The target is anthranilate synthase.

Target sequence: MILLIDNYDSFSYNLFQLIGEINPDIMVYRNDKISIDEIRELNPEAIILSPGPGRCENAGICIDIVKEFYTEIPILGVCLGHQAICTAFGAKVSYAKRLMHGKSSRISLDADSIFEGLPNEITVGRYHSLSLLEDTLPEELKIISKSNDDGEVMAVKHNEFDVYGLQFHPESILTPDGLRIMENFLNKV

Starting nanobody (VHH), numbered sequentially along the chain: QVQLVESGGGLVQAGGSLRLSCAASGYTFRIGVAGWFRQAPGKEREGVAAMVFEDGRTLYADSVKGRFTISRDKGKNTVYLQMDSLKPEDTATYYCAALIEENSKYRRAHWGQGTQVTVSS

The predicted pose of the binder on its target:
């Protein structure tokens, strides 16, 4: 079962559809409708933290999920969810270099299992006004992608555990390779 | 209990048309999203089309844009997939799927049993 934490995302179906192409067993909770104890009882195969409005500190249980489960359950954060992962490990999130409202960027990909089968550079959709302050990146996280347009950090991973943050939207029509990225995350045995 | 039942599949020649129906019981298509996925033998399941009930937004896979139309009949609690200009590569089992709010706390994915569509050349 895949647990999707919905951060009141206006386009939540896109992420559901992308996941459903890989694993049909999906439960969706809003970020203020589930507890840590309930997640432990559900014992999901993976947790996905959705996009959403505002700051990740106000995104319900998302930061607590990362802190509690990052060693036990694979976690993927998208946009706001990525920012919650960064914040959980002590990074700061502030205004992005550019405001992105449904625009594409070319991003460079470092070698990583989540990018297996992809070229070194892909096009992704971006829908954000906030981003990770690169100078605040904690030792636990490493950068695995940056935008060629503005140098913004586009993806991070935990050095030891299956925890990934994507600033871009793999579920967007502007991200043609999004299914491959999601497959690479969900097919981790 | 929520059940989704597909109908309207069958054999059709390339260039032809077919209309799939998905009827819900135990739930009224009012809030949430429903749509169609398909799976050909030996291939992964893919999303085909979807509709968000609150505002009527529609989404389509690139491979079917301009040929397939999702719609609904509020009075019959039914979602339709109109498939025009069918190609042999559209041959698949088609599944109705919905992300349904079972209570105010969470939503769960529900899937129909599937209906076969075969497009002959």
């Amino acid at each position: 079962m895949i647990l999707l934490i919905d951060n009141y995302d206006s386009f939540s179906y896109n992420l559901f559809q992308l996941i459903g192409e890989i694993n049909p067993d999906i439960m969706v909770y809003r970020n203020d409708k589930i507890s840590i104890d309930e997640i432990r009882e559900l014992n999901p195969e993976a947790i996905i933290l959705s996009p959403g409005p505002g700051r990740c500190e106000n995104a319900g249980i998302c930061i607590d999920i990362v802190k509690e489960f990052y060693t036990e359950i694979p976690i993927l954060g998208v946009c706001l969810g990525h920012q919650a992962i960064c914040t959980a490990f002590g990074a700061k999130v502030s205004y992005a270099k550019r405001l992105m409202h449904g625009k594409s960027s070319r991003i460079s990909l470092d070698a990583d299992s989540i990018f297996e089968g992809l070229p070194n550079e892909i096009t992704v959709g971006r829908y954000h006004s906030l981003s990770l302050l690169e100078d605040t990146l904690p030792e636990e996280l490493k950068i695995i992608s940056k935008s060629n347009d503005d140098g913004e950090v586009m993806a991070v991973k935990h050095n030891e555990f299956d925890v990934y943050g994507l600033q871009f939207h793999p579920e967007s029509i502007l991200t043609p390779d999004g299914l491959r990225i999601m497959e690479n995350f969900l097919n981790k045995v | 209990q929520v059940q989704l039942v597909e109908s309207g599949g069958g054999l059709v020649q390339a260039g032809g048309s077919l209309r799939l129906s998905c009827a819900a019981s135990g739930y009224t298509f009012r809030i949430g999203v429903a749509g169609w996925f398909r799976q050909a033998p030996g291939k992964e399941r893919e999303g085909v089309a979807a509709m968000v009930f609150e505002d009527g937004r529609t989404l389509y896979a690139d491979s079917v844009k301009g040929r397939f139309t999702i719609s609904r009949d509020k009075g019959k609690n039914t979602v339709y997939l109109q498939m025009d200009s069918l190609k042999p590569e559209d041959t698949a089992t088609y599944y109705c799927a919905a992300l349904i709010e079972e209570n105010s706390k969470y939503r769960r994915a529900h899937w129909g049993q599937g209906t076969q569509v075969t497009v002959s050349s």

All structures and changes in binding described here come from computation on predicted interfaces, and none has been measured.

## Variant 1: positions 105, 106 and 109

The Lys105→Val/Tyr106→Ile/Ala109→Thr variant may well bind far less tightly than the reference, the best design so far, which here is the starting nanobody. In the reference's CDR3 loop, Lys105 forms a salt bridge with target Glu38, Tyr106 rests on target Met27 and Tyr29, and Ala109 lies against target Phe16 and Ile26. The variant yields no reliable pose. Lost charge or crowding by β-branched side chains could be responsible, but the changes cannot be separated.

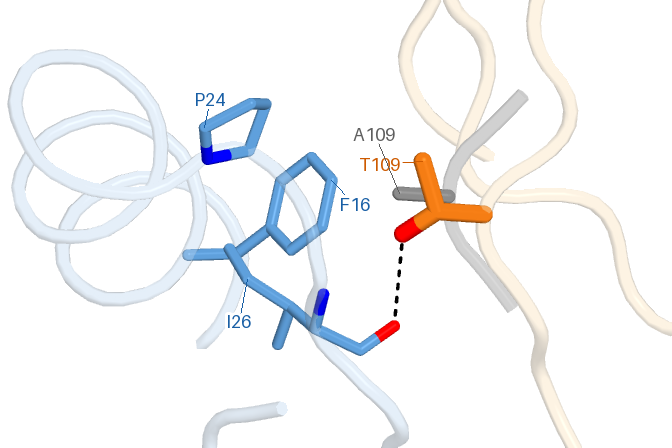
Ala109→Thr near target Phe16, Pro24 and Ile26, with the old side chain in gray, the new one in orange and target residues in blue. Dashes in these pictures mark polar contacts in a single prediction; the description keeps to bonds found in a majority of the models.

## Variant 2: position 108

Against the reference, Arg108→Met is predicted to make a much poorer binder. Arg108, in CDR3, pairs with target Asp25 and leans on target Met27. Methionine offers a long nonpolar chain but no charge, and the complex is no longer modelled with confidence, suggesting that the salt bridge matters.

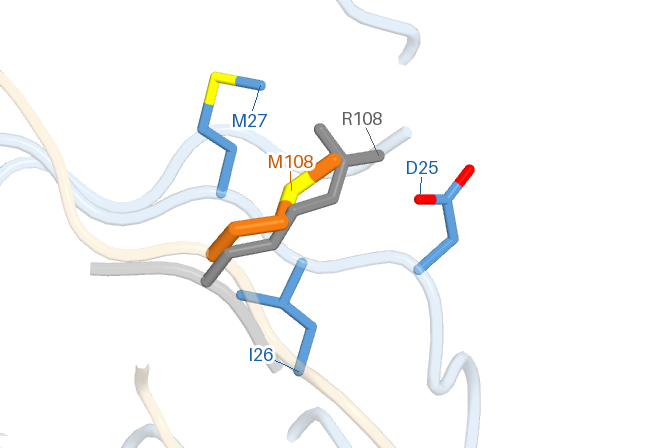
Arg108→Met beside target Asp25, Ile26 and Met27.

## Variant 3: position 59

If the binder takes on Leu59→Ile, its engagement with the target will likely be preserved. Both isomers at this CDR2 position sit against target Tyr13, so the contact seems indifferent to where the side chain branches. Leu59 stays.

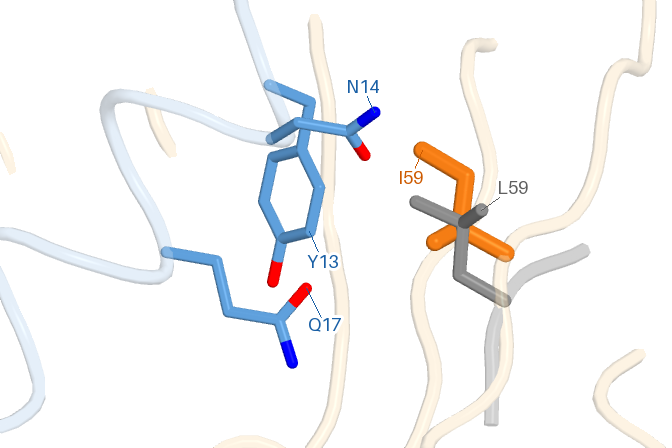
Leu59→Ile near target Tyr13, Asn14 and Gln17.

## Variant 4: position 107

With Arg107→Asn, the binder is expected to bind worse. Arg107, in CDR3, makes a salt bridge with target Asp6, while its main chain hydrogen-bonds to that of target Val28 in a β-strand. No dependable pose emerges with asparagine. It removes the charge, but it is also short and a poor strand former, which might unsettle the backbone pairing.

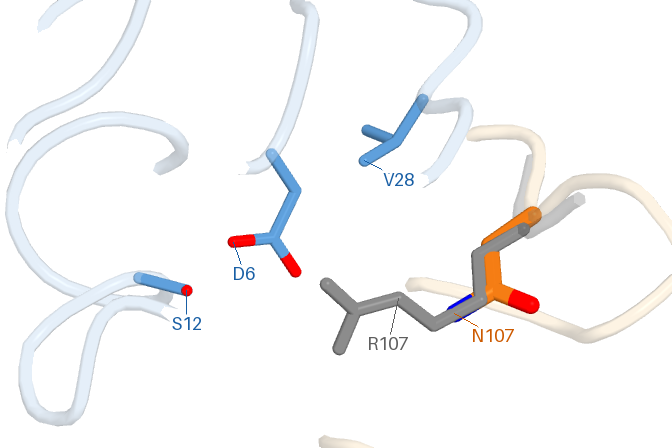
Arg107→Asn near target Asp6, Ser12 and Val28.

## Variant 5: positions 99, 104 and 107

The Leu99→Asn/Ser104→Thr/Arg107→Asn variant may well bind far more weakly than the reference. Within CDR3, Leu99 normally covers target Phe16 and Val28, whereas Ser104 only grazes target Lys33. The variant's placement is uncertain. It fares worse than Arg107→Asn alone, plausibly because a polar amide suits the hydrophobic patch poorly, although Thr104 may contribute.

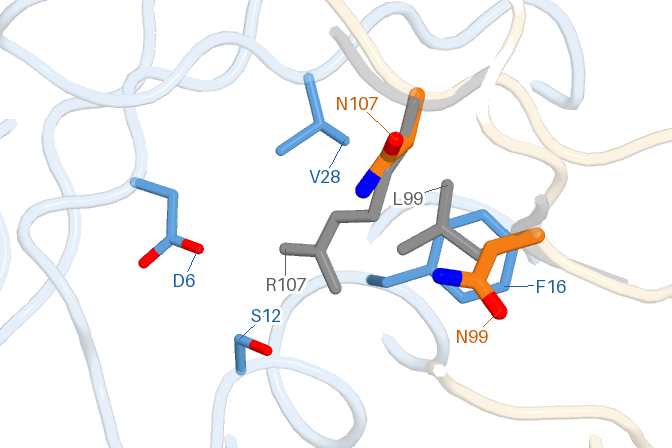
Arg107→Asn and Leu99→Asn laid onto the earlier design's pose, with target Asp6, Ser12, Phe16 and Val28.

## Variant 6: position 99

Relative to the reference, Leu99→Tyr is predicted to weaken binding greatly. Leucine's contacts with target Phe16 and Val28 give way to a complex with no trustworthy pose. The patch probably has little room for a rigid ring tipped with a hydroxyl.

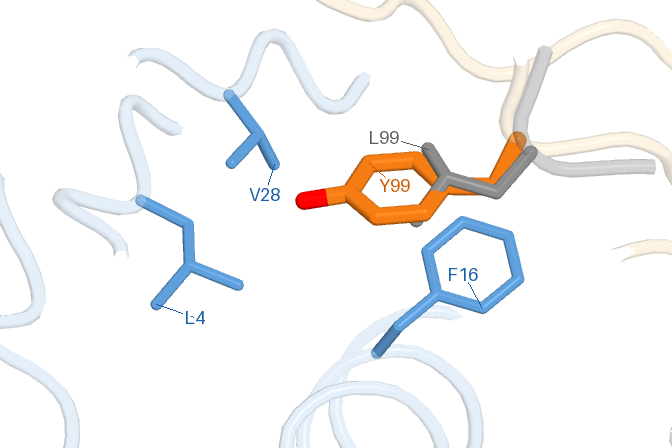
Leu99→Tyr near target Leu4, Phe16 and Val28.

## Variant 7: positions 105, 106 and 108

If the binder carries Lys105→Leu/Tyr106→Met/Arg108→Met, its engagement will likely be severely impaired. The changes remove the charges that pair with target Glu38 and Asp25 and the ring that lies on target Met27 and Tyr29. No convincing pose results. Arg108→Met is highly unfavorable by itself, so little can be inferred about the other two.

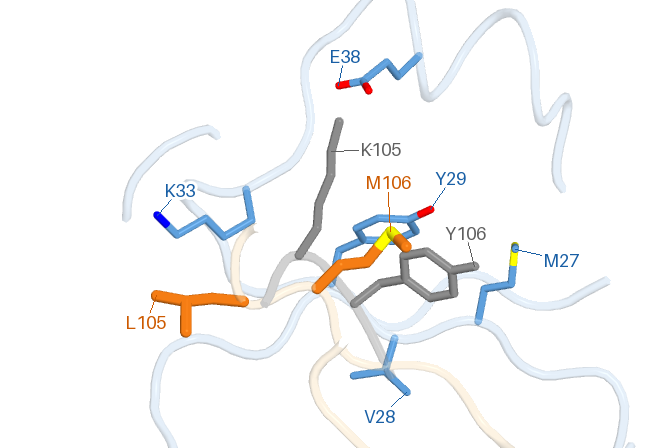
Lys105→Leu and Tyr106→Met with target Met27, Val28, Tyr29, Lys33 and Glu38.

## Variant 8: position 109

As for Ala109→Ser, the binder ends up binding better in the prediction. Serine retains alanine's packing on target Phe16 and Ile26 and its main-chain bond with Ile26, and adds hydrogen bonds to the backbone of target Pro24 and Ile26. A hydroxyl appears to satisfy this exposed backbone at little cost in bulk. This variant becomes the reference.

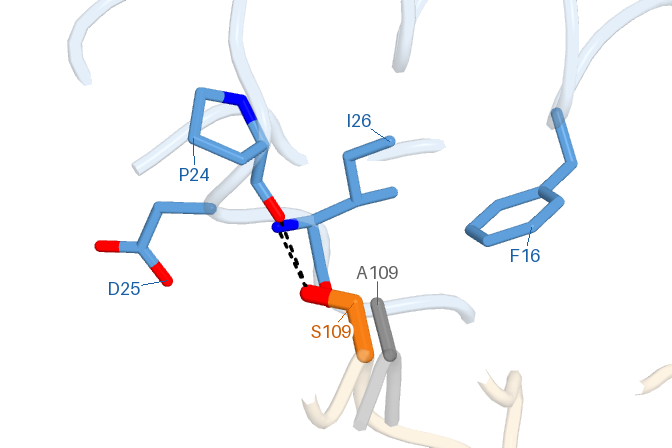
Ala109→Ser beside target Phe16, Pro24, Asp25 and Ile26.

## Variant 9: position 106

Taken alone, Tyr106→Met may well leave binding as tight as in the reference. Methionine covers target Met27 and Tyr29 as tyrosine does, so a sizeable nonpolar surface seems sufficient. Binder Arg107 picks up contacts with target Asp6 and Val28, without net benefit. Tyr106 is retained.

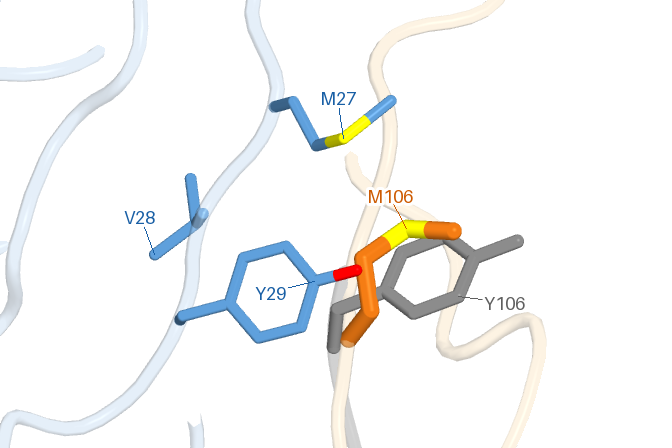
Tyr106→Met near target Met27, Val28 and Tyr29.

## Variant 10: positions 52, 99 and 105

Against the reference, Val52→Thr/Leu99→Trp/Lys105→Gln is predicted to give a far poorer binder. Val52, in CDR2, contacts target Tyr13, and Lys105 lies along target Tyr29 and Lys33 while pairing with Glu38. The variant cannot be placed reliably. Tryptophan may overfill the space at target Phe16 and Val28, as tyrosine seems to, but the polar Thr52 and uncharged Gln105 are also candidates.

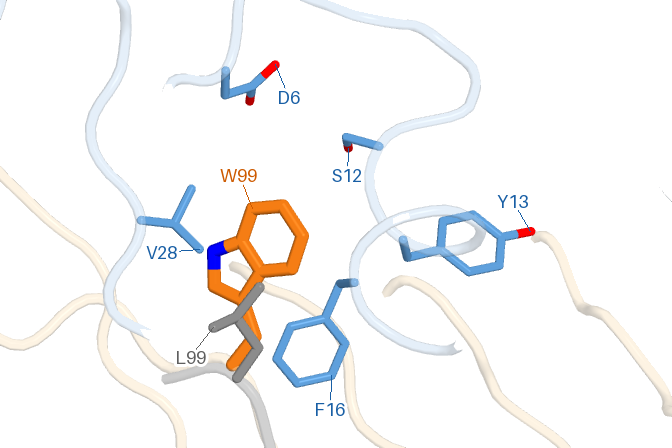
Leu99→Trp with target Asp6, Ser12, Tyr13, Phe16 and Val28.

## Variant 11: positions 99, 106 and 109

If the binder takes on Leu99→Tyr/Tyr106→Val/Ser109→Lys, its engagement will likely be greatly reduced. Valine offers less surface to target Met27 and Tyr29, and lysine replaces the hydroxyl facing the backbone of target Pro24 and Ile26. The pose is again uncertain, and Leu99→Tyr alone could account for the loss.

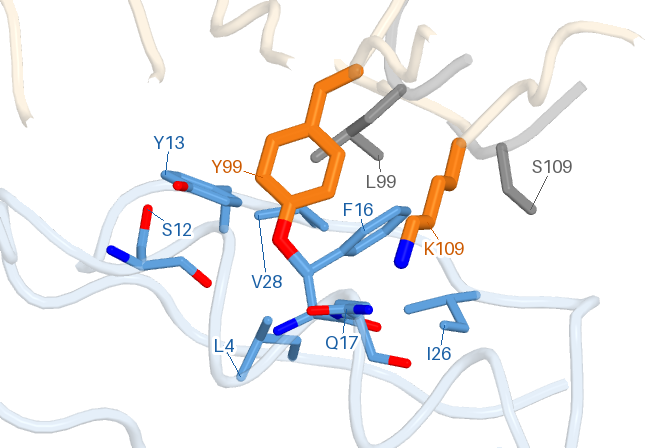
Ser109→Lys and Leu99→Tyr among target Leu4, Ser12, Tyr13, Phe16, Gln17, Ile26 and Val28.

## Variant 12: position 32

With Gly32→Tyr, the binder is expected to bind far better. Glycine at this CDR1 position makes no persistent contact, whereas tyrosine reaches target Ser12 and hydrogen-bonds to it. Elsewhere, binder Arg45 gains a bond to the backbone of target Gly20 and binder Leu59 extends onto target Asn14 and Gln17, although Ser109 loses contact with target Phe16. The ring probably fills vacant space and helps settle the wider interface. This variant becomes the reference.

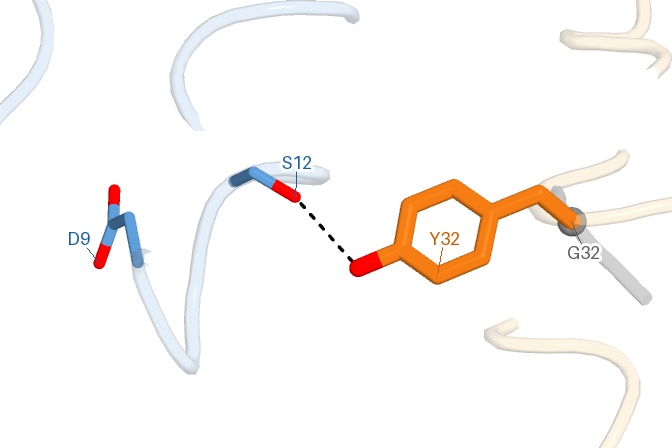
Gly32→Tyr near target Asp9 and Ser12.

## Variant 13: position 107

On its own, the Arg107→Tyr variant may well bind as tightly as the reference. Tyrosine gives up the salt bridge with target Asp6 but keeps the main-chain bond with target Val28, and it removes a positive charge from beside target Arg30. These effects may offset each other. The contrast with asparagine, albeit in an earlier background, suggests that supporting the strand pairing matters more than charge. The reference is unchanged.

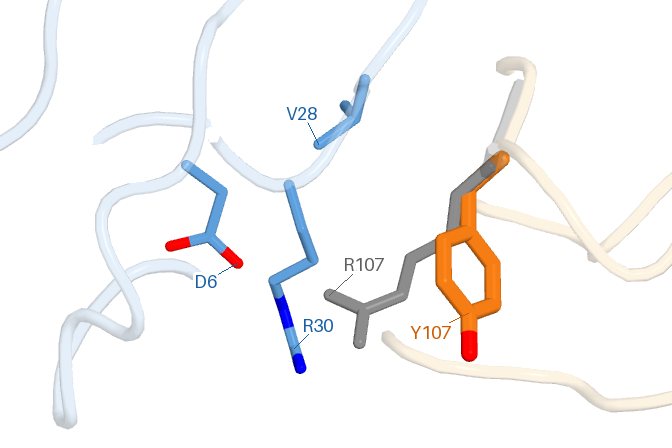
Arg107→Tyr with target Asp6, Val28 and Arg30.

## Variant 14: positions 52, 59 and 107

Compared with the reference, Val52→Gly/Leu59→Arg/Arg107→Tyr is predicted to make a better binder. Gly52 relinquishes most of valine's contact with target Tyr13. Arg59 still lies on that ring and, in place of leucine's packing on target Asn14 and Gln17, reaches target Ile173 and hydrogen-bonds to Asn14 and the Glu171 backbone. Tyr107 keeps the bond with target Val28.

Binder Tyr32 now also engages target Asp6, the former partner of Arg107, and packs against target Ser12. Binder Arg45 loses its contact with target Pro24, and Arg57 its bond to target Ser10. Arginine's reach and polar tip at position 59 are a plausible source of the gain, but no variant isolates them. All three changes enter the reference.

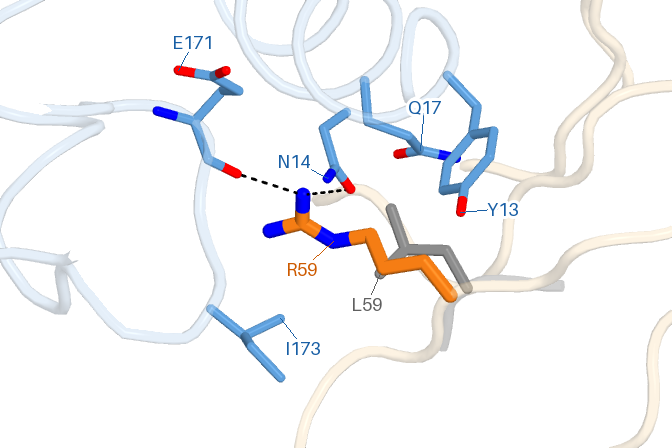
Leu59→Arg with target Tyr13, Asn14, Gln17, Glu171 and Ile173.

## Variant 15: position 109

If the binder acquires Ser109→Gln, its engagement will likely be strongly impaired. Glutamine keeps the main-chain bond with target Ile26 and touches target Phe16, but serine's side-chain bonds to the target backbone disappear. Binder Ala50 gains contact with Phe16, while Ala97 loses it and Trp111 leaves target Gly20. Since alanine also lacks a hydroxyl yet is tolerated, the added bulk probably contributes.

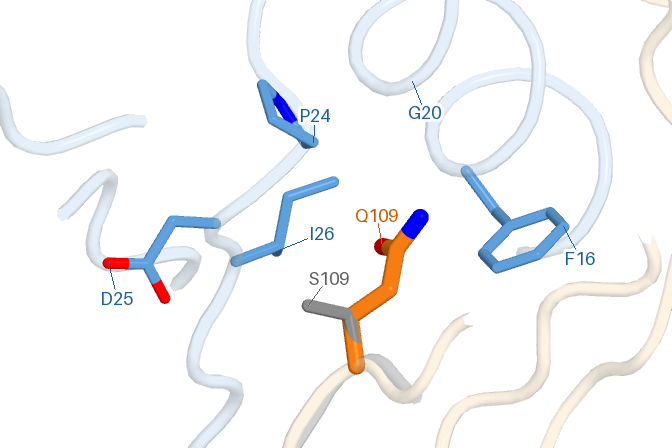
Ser109→Gln near target Phe16, Gly20, Pro24, Asp25 and Ile26.

## Variant 16: positions 50, 55 and 106

As for Ala50→Glu/Asp55→Asn/Tyr106→Phe, the modelled binder ends up binding much worse. In CDR2, Glu50 contacts target Gln17 as alanine does, and Asn55 loses a marginal contact with target Ser10. Phe106 still covers target Met27 and Tyr29. Binder Arg59 gains a bond to Gln17, but Tyr32 loses its hold on target Asp6 and its packing on Ser12. A carboxylate crowded into the interface at position 50 could be the cause, though the contacts do not establish this.

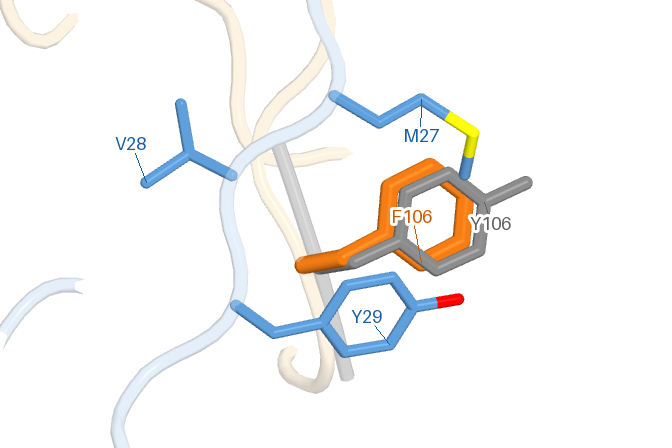
Tyr106→Phe near target Met27, Val28 and Tyr29.

## Variant 17: positions 33, 57 and 109

The Val33→Ile/Arg57→Lys/Ser109→Lys variant may well bind far less tightly than the reference. Ile33, in CDR1, preserves packing on target Ser12, Tyr13 and Phe16, and Lys57, in CDR2, stays against Tyr13. Lys109 touches Phe16 but forfeits serine's side-chain bonds to the backbone of target Pro24 and Ile26. Binder Tyr32, Arg45 and Ala97 also shed contacts. The resemblance to Ser109→Gln points toward position 109, without excluding the other changes.

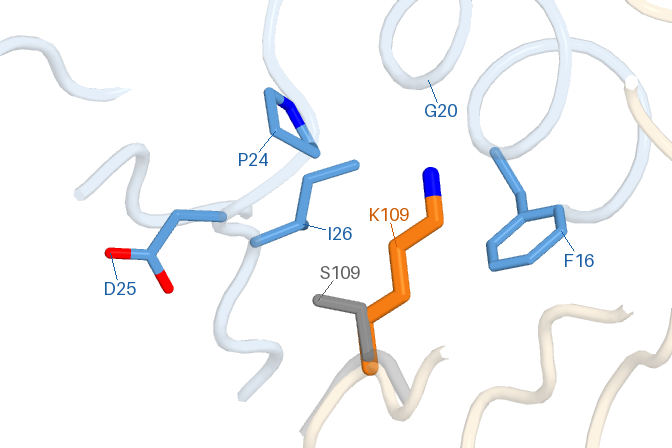
Ser109→Lys near target Phe16, Gly20, Pro24, Asp25 and Ile26.

## What the predictions favor

The best design is variant 14, carrying Gly32→Tyr/Val52→Gly/Leu59→Arg/Arg107→Tyr/Ala109→Ser. Its interface is modelled with confidence, and it is predicted to bind far better than the starting nanobody.

Final sequence: QVQLVESGGGLVQAGGSLRLSCAASGYTFRIYVAGWFRQAPGKEREGVAAMGFEDGRTRYADSVKGRFTISRDKGKNTVYLQMDSLKPEDTATYYCAALIEENSKYYRSHWGQGTQVTVSS

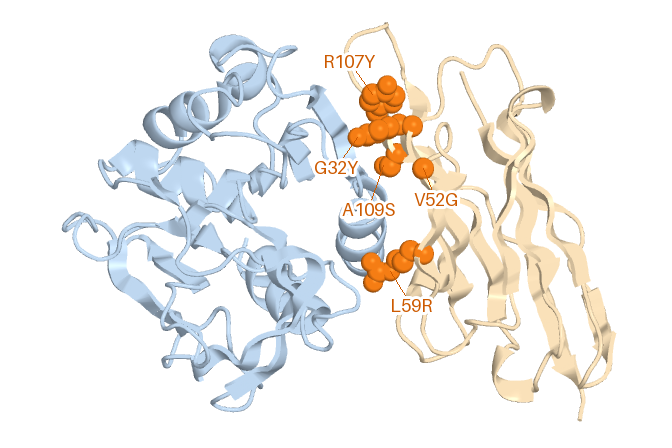
The final complex, with the target in pale blue, the binder in pale orange and side chains that differ from the start as orange spheres.

The predictions favor a CDR3 whose backbone pairs with the target strand at Ile26 and Val28. Along it, the binder does best with a small hydroxyl at 109, arginine at 108 facing target Asp25, and a large side chain such as arginine or tyrosine at 107. Tyrosine or methionine at 106 covers target Met27 and Tyr29, and leucine at 99 fits against target Phe16 and Val28. Lys105 pairs with target Glu38, although it is never changed alone.

Around the target helix from Ser12 to Glu21, the predictions favor tyrosine at binder position 32, reaching target Ser12 and Asp6. Arg59, in combination with Gly52 and Tyr107, extends the interface toward target Glu171 and Ile173. Binder Val33 and the framework residues Phe37 and Trp111 supply further packing on this helix.

The clearest changes to avoid are loss of charge at 108, asparagine at 107, an aromatic ring at 99 and a long side chain at 109. A polar residue at 99 and glutamate at 50 also look unfavorable, on evidence from combined changes only.